Researcher: A tryptophan sits in a strand near the start of this acyl-CoA thioesterase from Hyphomicrobiales, and a nanobody is modelled against it.

The target sequence is MSGGEGRVWTSEARLRFADLDGLGHVNSLSLAALVEDGRMRIILDMPMTPLSEFMLVSFSMQYLAPAGIEPDVTVTTTLTRVGRSSFTLSHTLEQANTCLARAESVVVHVDKKARKSLPLSEEQLQFLQ

The starting nanobody is DVQLVESGGGLVQPGGSLRLSCAASGRSIKYWATGWFRQAPGKAREFVVAIYGERINYDAVSLEGRFTISRDNAKNTVYLQINSLRPEDTAVYYCASSRHFSFNSRVLQKTMEYWGQGTLVTVSS

Predicted structure:
Amino acid sequence: MSGGEGRVWTSEARLRFADLDGLGHVNSLSLAALVEDGRMRIILDMPMTPLSEFMLVSFSMQYLAPAGIEPDVTVTTTLTRVGRSSFTLSHTLEQANTCLARAESVVVHVDKKARKSLPLSEEQLQFLQ
Amino acid sequence: DVQLVESGGGLVQPGGSLRLSCAASGRSIKYWATGWFRQAPGKAREFVVAIYGERINYDAVSLEGRFTISRDNAKNTVYLQINSLRPEDTAVYYCASSRHFSFNSRVLQKTMEYWGQGTLVTVSS
Repeated sequence: MSGGEGRVWTSEARLRFADLDGLGHVNSLSLAALVEDGRMRIILDMPMTPLSEFMLVSFSMQYLAPAGIEPDVTVTTTLTRVGRSSFTLSHTLEQANTCLARAESVVVHVDKKARKSLPLSEEQLQFLQ
Repeated sequence: DVQLVESGGGLVQPGGSLRLSCAASGRSIKYWATGWFRQAPGKAREFVVAIYGERINYDAVSLEGRFTISRDNAKNTVYLQINSLRPEDTAVYYCASSRHFSFNSRVLQKTMEYWGQGTLVTVSS
């Protein structure tokens, strides 16, 4: 698999005035929430086994430029790595072609009854890849 | 490595119906975004409808209620049912599919990786 060819999901998010700080800039927690929404859209569509649960085990974010209330923010989520029980997502937030932030999420498939990692199922791998 | 072949186009009377098929080969498109686009003579290609998992994205204003998309995973095939056909529906209909997906229908065409050759639908008056 060549670089840059991992599966990509893209959405747009509307910002609210409640997302602004006292200087009129979108606060960092609101930007992280947009990343979370993009991640959850993928997880909610994941084929599930009866024991399946997905847990975020690592999240990092770099803030690169200030965001305004408009235009809408484009959230791009890319699959960058698939392990036996985990996958890694790369996120970018863009507004008017300016990169606002980059983030990374590591998600683990967990047996919700045993509370330990569970290999990704064949259907889950087919979904992700 | 993925090929899409449309079929089911033809000449139809106004008010009639057609079912278009898009058969995919090479890889399963079960979890992919697959959709229909159309291009009338002299016009830009426009989005009609797409399916991604259990989600269906329509061009909501112009096509509501007359176009139904469905998928048969066993046949690796996506269908477009077109009802109550009108002369303005005359166009070449293209199937397109991609692992990549945009929840914004205006950008969905740009995310499509694979395109069929198209099937002509002509609605005579």

How does the model place them?

Modeller: The nanobody's CDR3 pairs backbone to backbone with the target strand around that tryptophan, W9, while CDR1 and CDR2 reach nearby helices. Numbering is sequential along each chain, not an antibody scheme. The structures and outcomes are all computed, and none is measured. Each design is compared with the template, the best one so far. Replaced residues are the binder's, and the partners I name for them are the target's.

Researcher: What does Y52->R do in CDR2?

Modeller: Y52 hydrogen-bonds to W9. The replacement is predicted to be very harmful, leaving no reliable pose. Arginine may be a poor fit so near the target's positively charged R7.

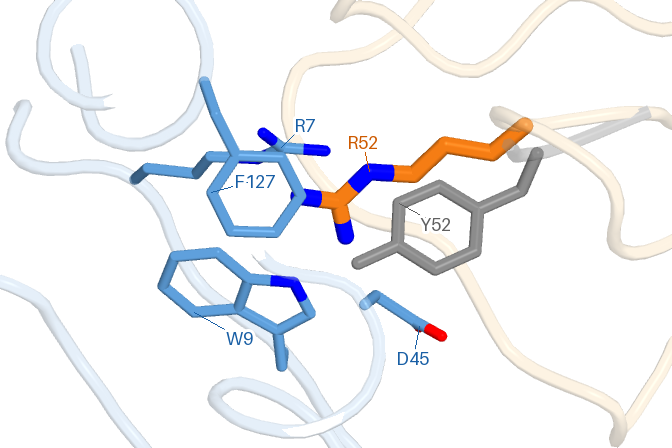
Y52->R on the template's pose near target R7, W9 and D45, with the old side chain gray, the new one orange and target residues blue. Dashes in these pictures mark polar contacts in a single prediction; a bond that most other predictions lack is treated as absent in the text.

Researcher: And G53->L, next door?

Modeller: G53 has no lasting contact with the target. The modelled interface improves, and this becomes the template. L53 rests against D45, probably supplying surface that glycine lacks. Binder Y52 also gains a hydrogen bond to R7, while binder S28 loses its bond to Q126.

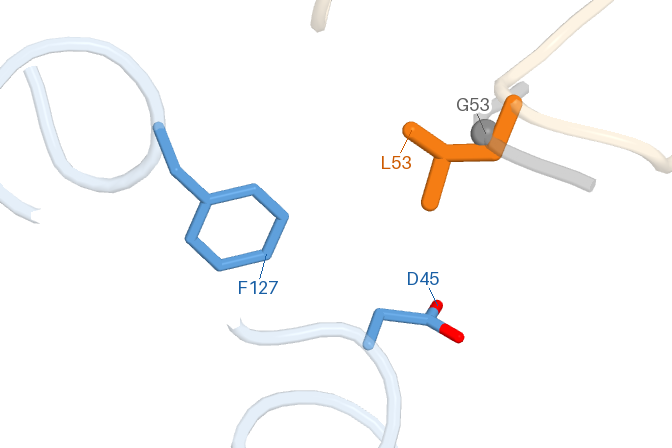
G53->L beside target D45 and F127.

Researcher: How about H100->E with F103->Y in CDR3?

Modeller: H100 lies against R7 and V8 and hydrogen-bonds to the V8 backbone. F103 pairs with the T10 backbone and touches S11 and R41. The design underperforms badly in silico. Its placement is too uncertain to read contacts from, and either replacement could be responsible.

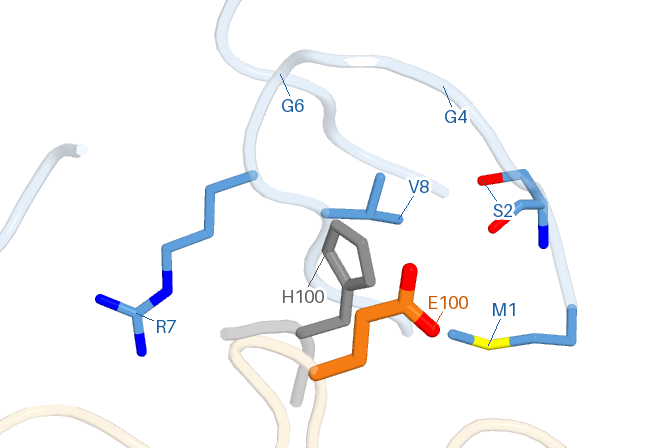
H100->E on the template's pose, near target R7 and V8.

Researcher: What happens with Y52->W, F101->Q and F103->H?

Modeller: Y52 bonds to R7 and W9. F101 pairs with the backbone of V8 and T10 and leans on W9, and F103 continues that pairing beside R41. Together the replacements are predicted to weaken binding greatly. Q101 keeps the pairing and bonds to R7, but W52 and H103 only graze the target. The loosening at those two positions may outweigh the new bond.

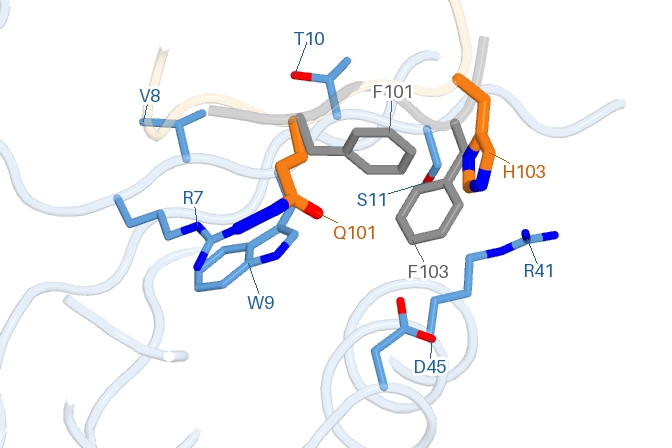
F101->Q and F103->H along target R7 to S11, with R41 and D45.

Researcher: Take Y31->F, R55->L and S102->G.

Modeller: Y31, in CDR1, sits against P47, Q126 and F127, bonds to E123, and uses its backbone to bond to R7. R55 forms a salt bridge with D45, and S102 bonds to T10. This set is predicted to destabilize the complex severely, and no dependable pose emerges. All three replacements remove a polar group that has a partner, so the cost may be shared.

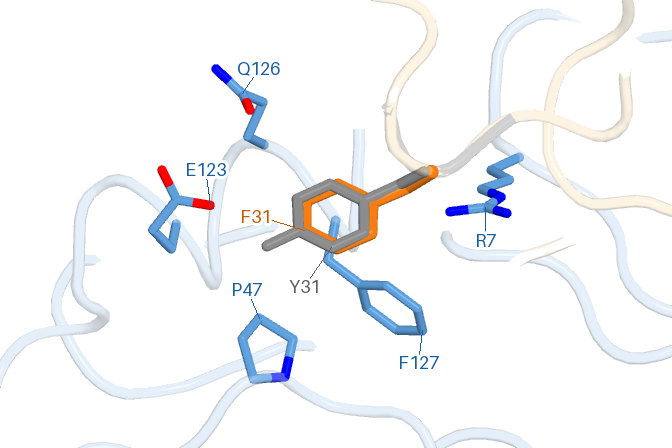
Y31->F on the template's pose, among target P47, E123, Q126 and F127.

Researcher: What about H100->E alone?

Modeller: It replaces the histidine that touches R7 and V8. The modelled interface deteriorates sharply, with no trustworthy placement. In this template, then, glutamate by itself is enough to upset the model, though there are no contacts to show why.

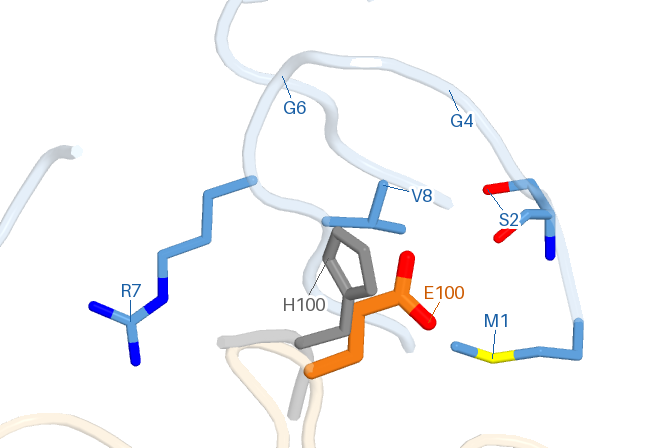
H100->E on the template's pose, beside target G6, R7 and V8.

Researcher: And F101->L with S102->G?

Modeller: F101 pairs with the strand and covers W9, while S102 bonds to T10. The pair is predicted to be very harmful. The nanobody shifts to another pose, where these residues merely brush R16 and, for G102, D19. Losing a ring while adding a flexible glycine may make the loop less able to lie as a strand.

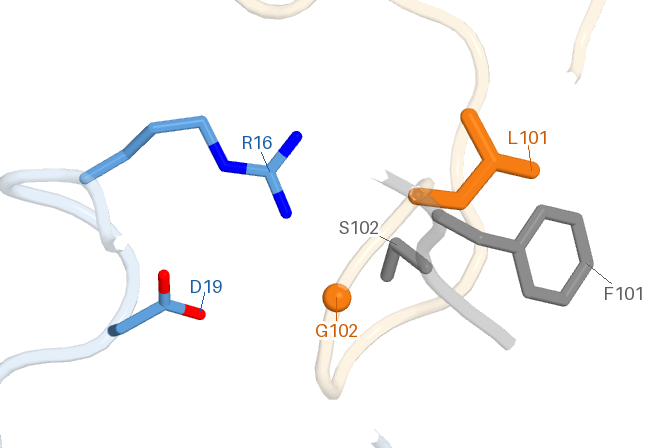
F101->L and S102->G near target R16 and D19, with the template superposed on this design's pose.

Researcher: Suppose H100->E comes with F101->Y.

Modeller: The old residues cover R7, V8 and W9 between them. This design falls far below the template in silico, without a credible pose. Since H100->E does that alone here, we learn little about the tyrosine.

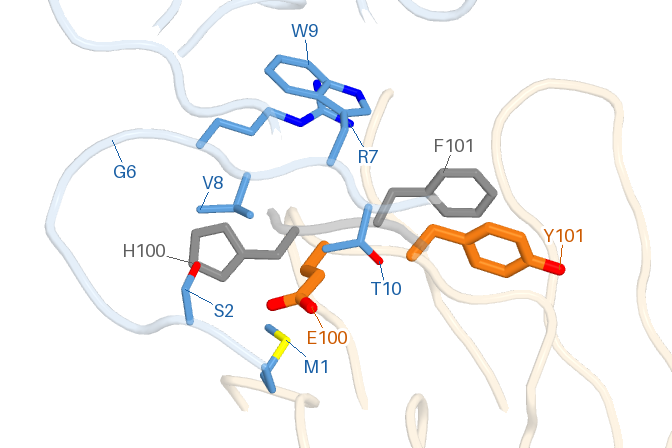
H100->E and F101->Y on the template's pose, along target R7 to T10.

Researcher: What of A33->L, F101->Y and F103->Y?

Modeller: A33, in CDR1, makes no steady contact. Both phenylalanines pair with the strand, F101 touching W9 and F103 touching S11 and R41. The combination is predicted to strengthen binding and becomes the template.

Both tyrosines keep the backbone pairing. Y103 lies against W9 and R41 and adds hydrogen bonds to D45 and the R41 backbone, while L33 stays off the target. Binder H100 shifts from R7 toward T10. A ring whose hydroxyl reaches the helix is an attractive explanation, but no replacement here is isolated.

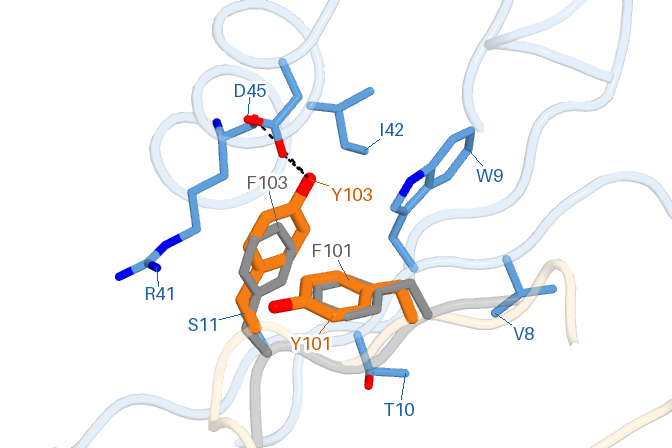
F103->Y and F101->Y with target V8, W9, T10, R41 and D45.

Researcher: How do K30->N, Y31->H and Y52->F fare?

Modeller: K30 makes a salt bridge with E123, Y31 fills the patch by P47 and F127, and Y52 bonds to R7 and W9. A large loss of binding strength is predicted, and the pose is unresolved. Giving up a charge and two hydroxyls at once plausibly loosens both CDR1 and CDR2.

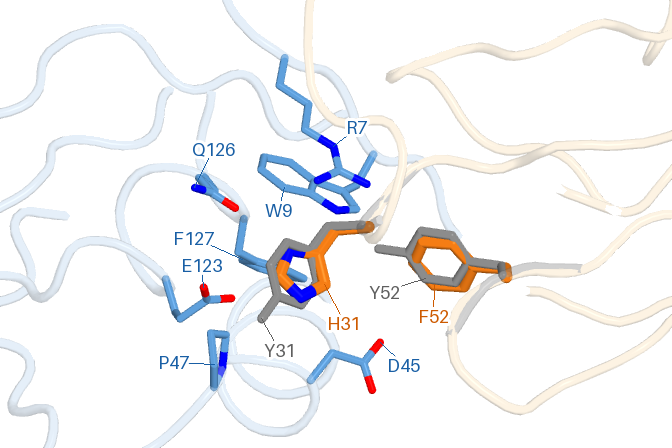
Y31->H and Y52->F on the template's pose, with target R7, W9, P47, E123 and F127.

Researcher: And S28->T, K30->R and L53->K?

Modeller: S28 just grazes Q126, K30 pairs with E123, and L53 rests on D45. The design underperforms in silico. T28 now lies against Q126, and K53 touches D45 and bonds to its backbone. However, R30 finds no steady partner, and binder Y31 loses its bond to E123. Releasing that glutamate may be the cost: keeping the positive charge does not guarantee the salt bridge.

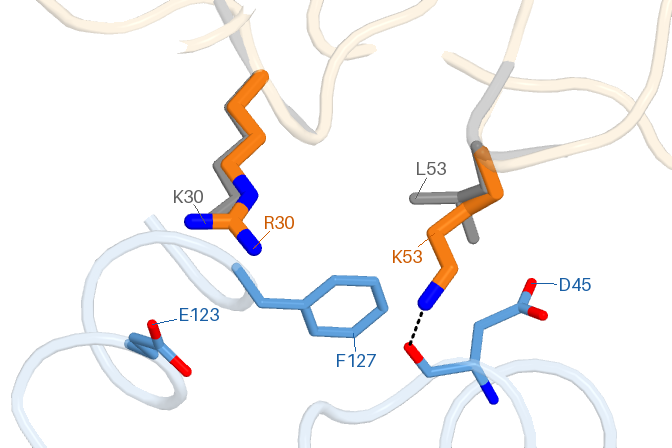
L53->K and K30->R near target D45, E123 and F127.

Researcher: What does Y31->F do alongside Y52->L?

Modeller: The two tyrosine hydroxyls serve different partners, E123 for Y31, and R7 and W9 for Y52. The modelled interface deteriorates. F31 keeps the packing and the backbone bond to R7 but cannot bond to E123, and L52 loses steady contact. Binder R99 and H100 pick up contacts, apparently too little to compensate.

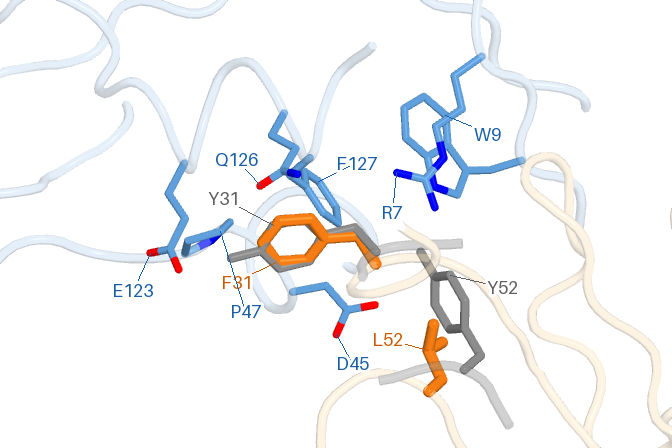
Y31->F and Y52->L with target R7, W9, P47, E123 and F127.

Researcher: Consider Y103->G with N104->Y.

Modeller: Y103 links the strand to R41 and D45, and N104 touches E12 and bonds to its backbone. These replacements are predicted to destabilize the complex greatly. Y104 reaches R41, but G103 holds nothing, binder Y101 loses its strand pairing, and binder Y52 loses its bond to W9. A ring one position along seems no substitute for the one at 103.

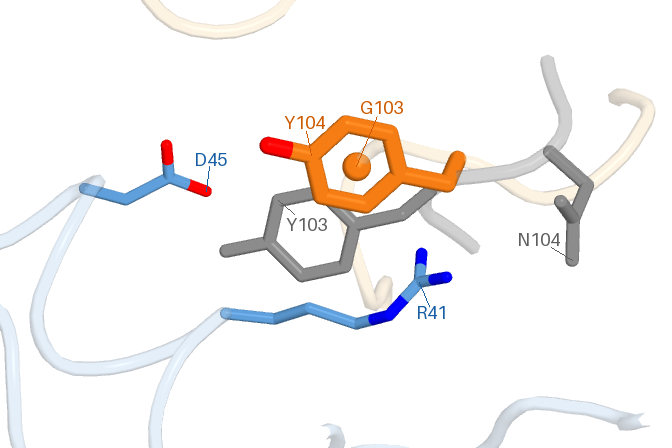
Y103->G and N104->Y near target R41 and D45, with the template superposed on this design's pose.

Researcher: And S102->F, Y103->F and N104->S?

Modeller: The old residues bond to T10, to R41 and D45, and to E12, respectively. The set is predicted to be highly harmful, and the model cannot settle on a pose. Phenylalanine at 103 is accommodated in earlier templates, so I suspect the bulky ring at 102 or the combined loss of hydrogen bonds.

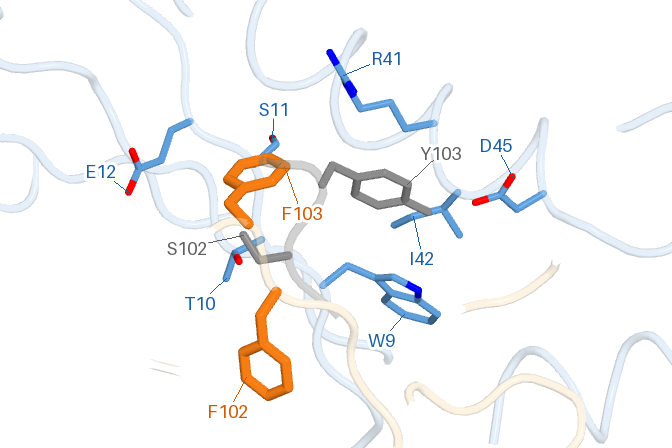
Y103->F and S102->F on the template's pose, with target T10, E12, R41 and D45.

Researcher: What about Y31->S with H100->Q?

Modeller: Y31 packs among P47, E123, Q126 and F127. H100 now runs along V8, W9 and T10, bonding to the last. Predicted binding weakens drastically, with no convincing pose. Serine is too small to fill the tyrosine's place, a likely cause, although glutamine may contribute.

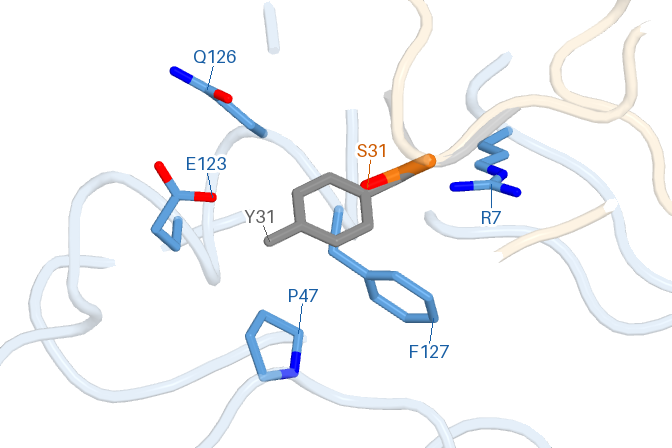
Y31->S on the template's pose, among target P47, E123, Q126 and F127.

Researcher: How does the model treat R27->T, R99->N and N104->E?

Modeller: R27 bonds to the Q129 backbone, R99 lies against R7 and bonds to it through its own backbone, and N104 contacts E12. The design underperforms by a wide margin in silico. The pose changes, with N99 bonding to R41 and neither T27 nor E104 holding a partner. Shortening two arginines and placing an acid near E12 could each disfavor the original arrangement.

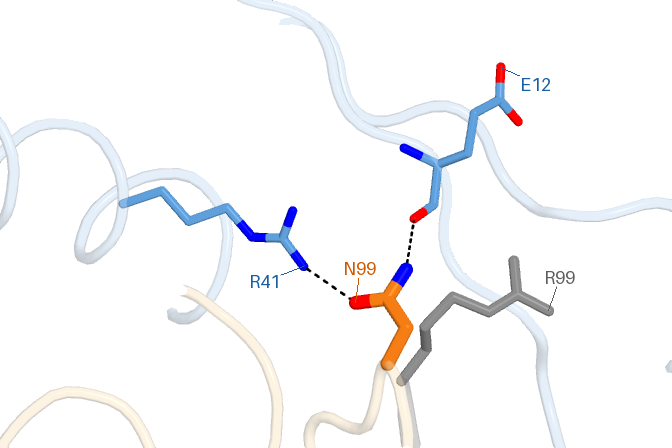
R99->N with target E12 and R41, the template superposed on this design's pose.

Researcher: And H100->E with S105->G?

Modeller: H100 touches V8, W9 and T10, whereas S105 has no regular partner. The pair is predicted to be helpful and is carried forward as the template. E100 touches only V8, G105 makes no steady contact, and binder N104 loses its bond to the E12 backbone, so the contacts do not explain the gain. Glutamate's earlier outcomes come from a template without L33, Y101 and Y103. Those residues, or the freedom glycine gives the loop, may change what position 100 accepts.

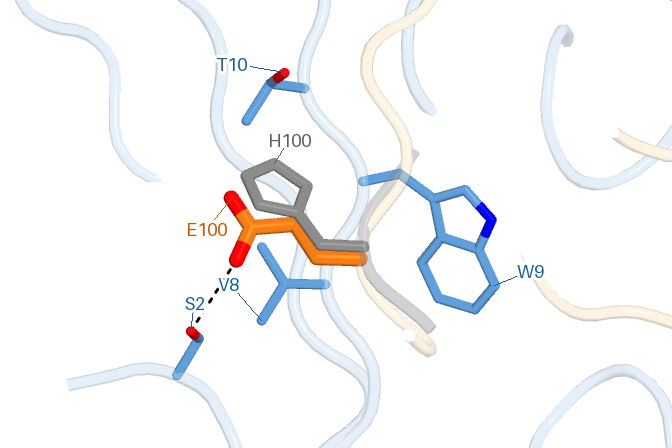
H100->E beside target V8, W9 and T10.

Researcher: What does R99->S do?

Modeller: R99 bonds to the E5 backbone, lies against R7, and bonds to R7 through its own backbone. This single replacement is predicted to weaken binding severely, leaving the pose in doubt. Serine could still offer the backbone bond, so the long side chain's reach and packing probably matter.

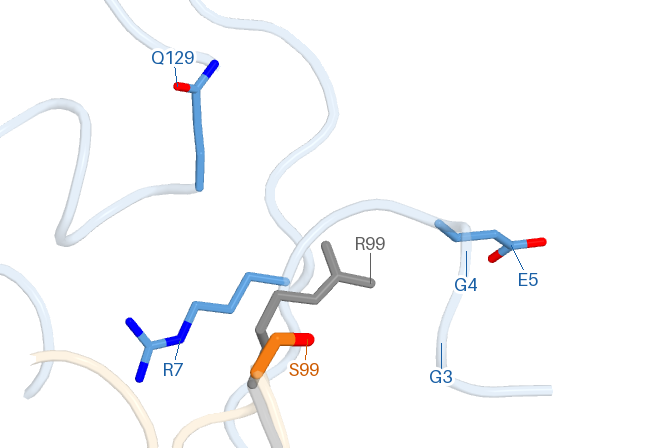
R99->S on the template's pose, near target E5, R7 and Q129.

Researcher: Which design is best overall?

Modeller: The one carrying A33->L, G53->L, H100->E, F101->Y, F103->Y and S105->G. It far outperforms the starting nanobody in silico, with a confidently modelled interface.

Its sequence is DVQLVESGGGLVQPGGSLRLSCAASGRSIKYWLTGWFRQAPGKAREFVVAIYLERINYDAVSLEGRFTISRDNAKNTVYLQINSLRPEDTAVYYCASSREYSYNGRVLQKTMEYWGQGTLVTVSS

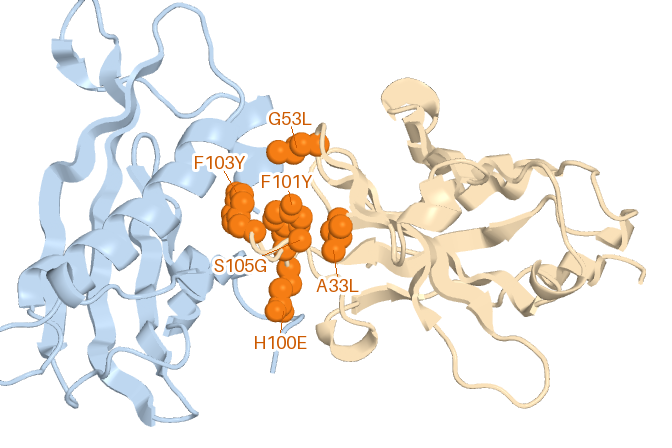
The whole final complex, with the target pale blue, the binder pale orange and side chains that differ from the start as orange spheres.

Researcher: So what does this target want from a binder?

Modeller: The predictions favor a CDR3 that pairs with the target's V8 to T10 strand. That means aromatic residues at binder positions 101 and 103, with a small, hydrogen-bonding serine between them. Tyrosine at 103 also reaches the target's R41 and D45. Ahead of this stretch, they favor arginine at 99 against the target's R7.

Around that core, the favored binder has Y31 against P47 and F127, Y52 bonding to R7 and W9, and leucine at 53 against D45. Its K30, R55 and R106 form salt bridges with the target's E123, D45 and E12, though none of these is tested alone.

The predictions argue against shortening R99, putting arginine at 52, or introducing glycine at 102 or 103. Combinations that strip the hydroxyls from Y31 and Y52 also fare poorly. Much of this evidence comes from grouped replacements, and glutamate at 100 is favored only in the context of the final design.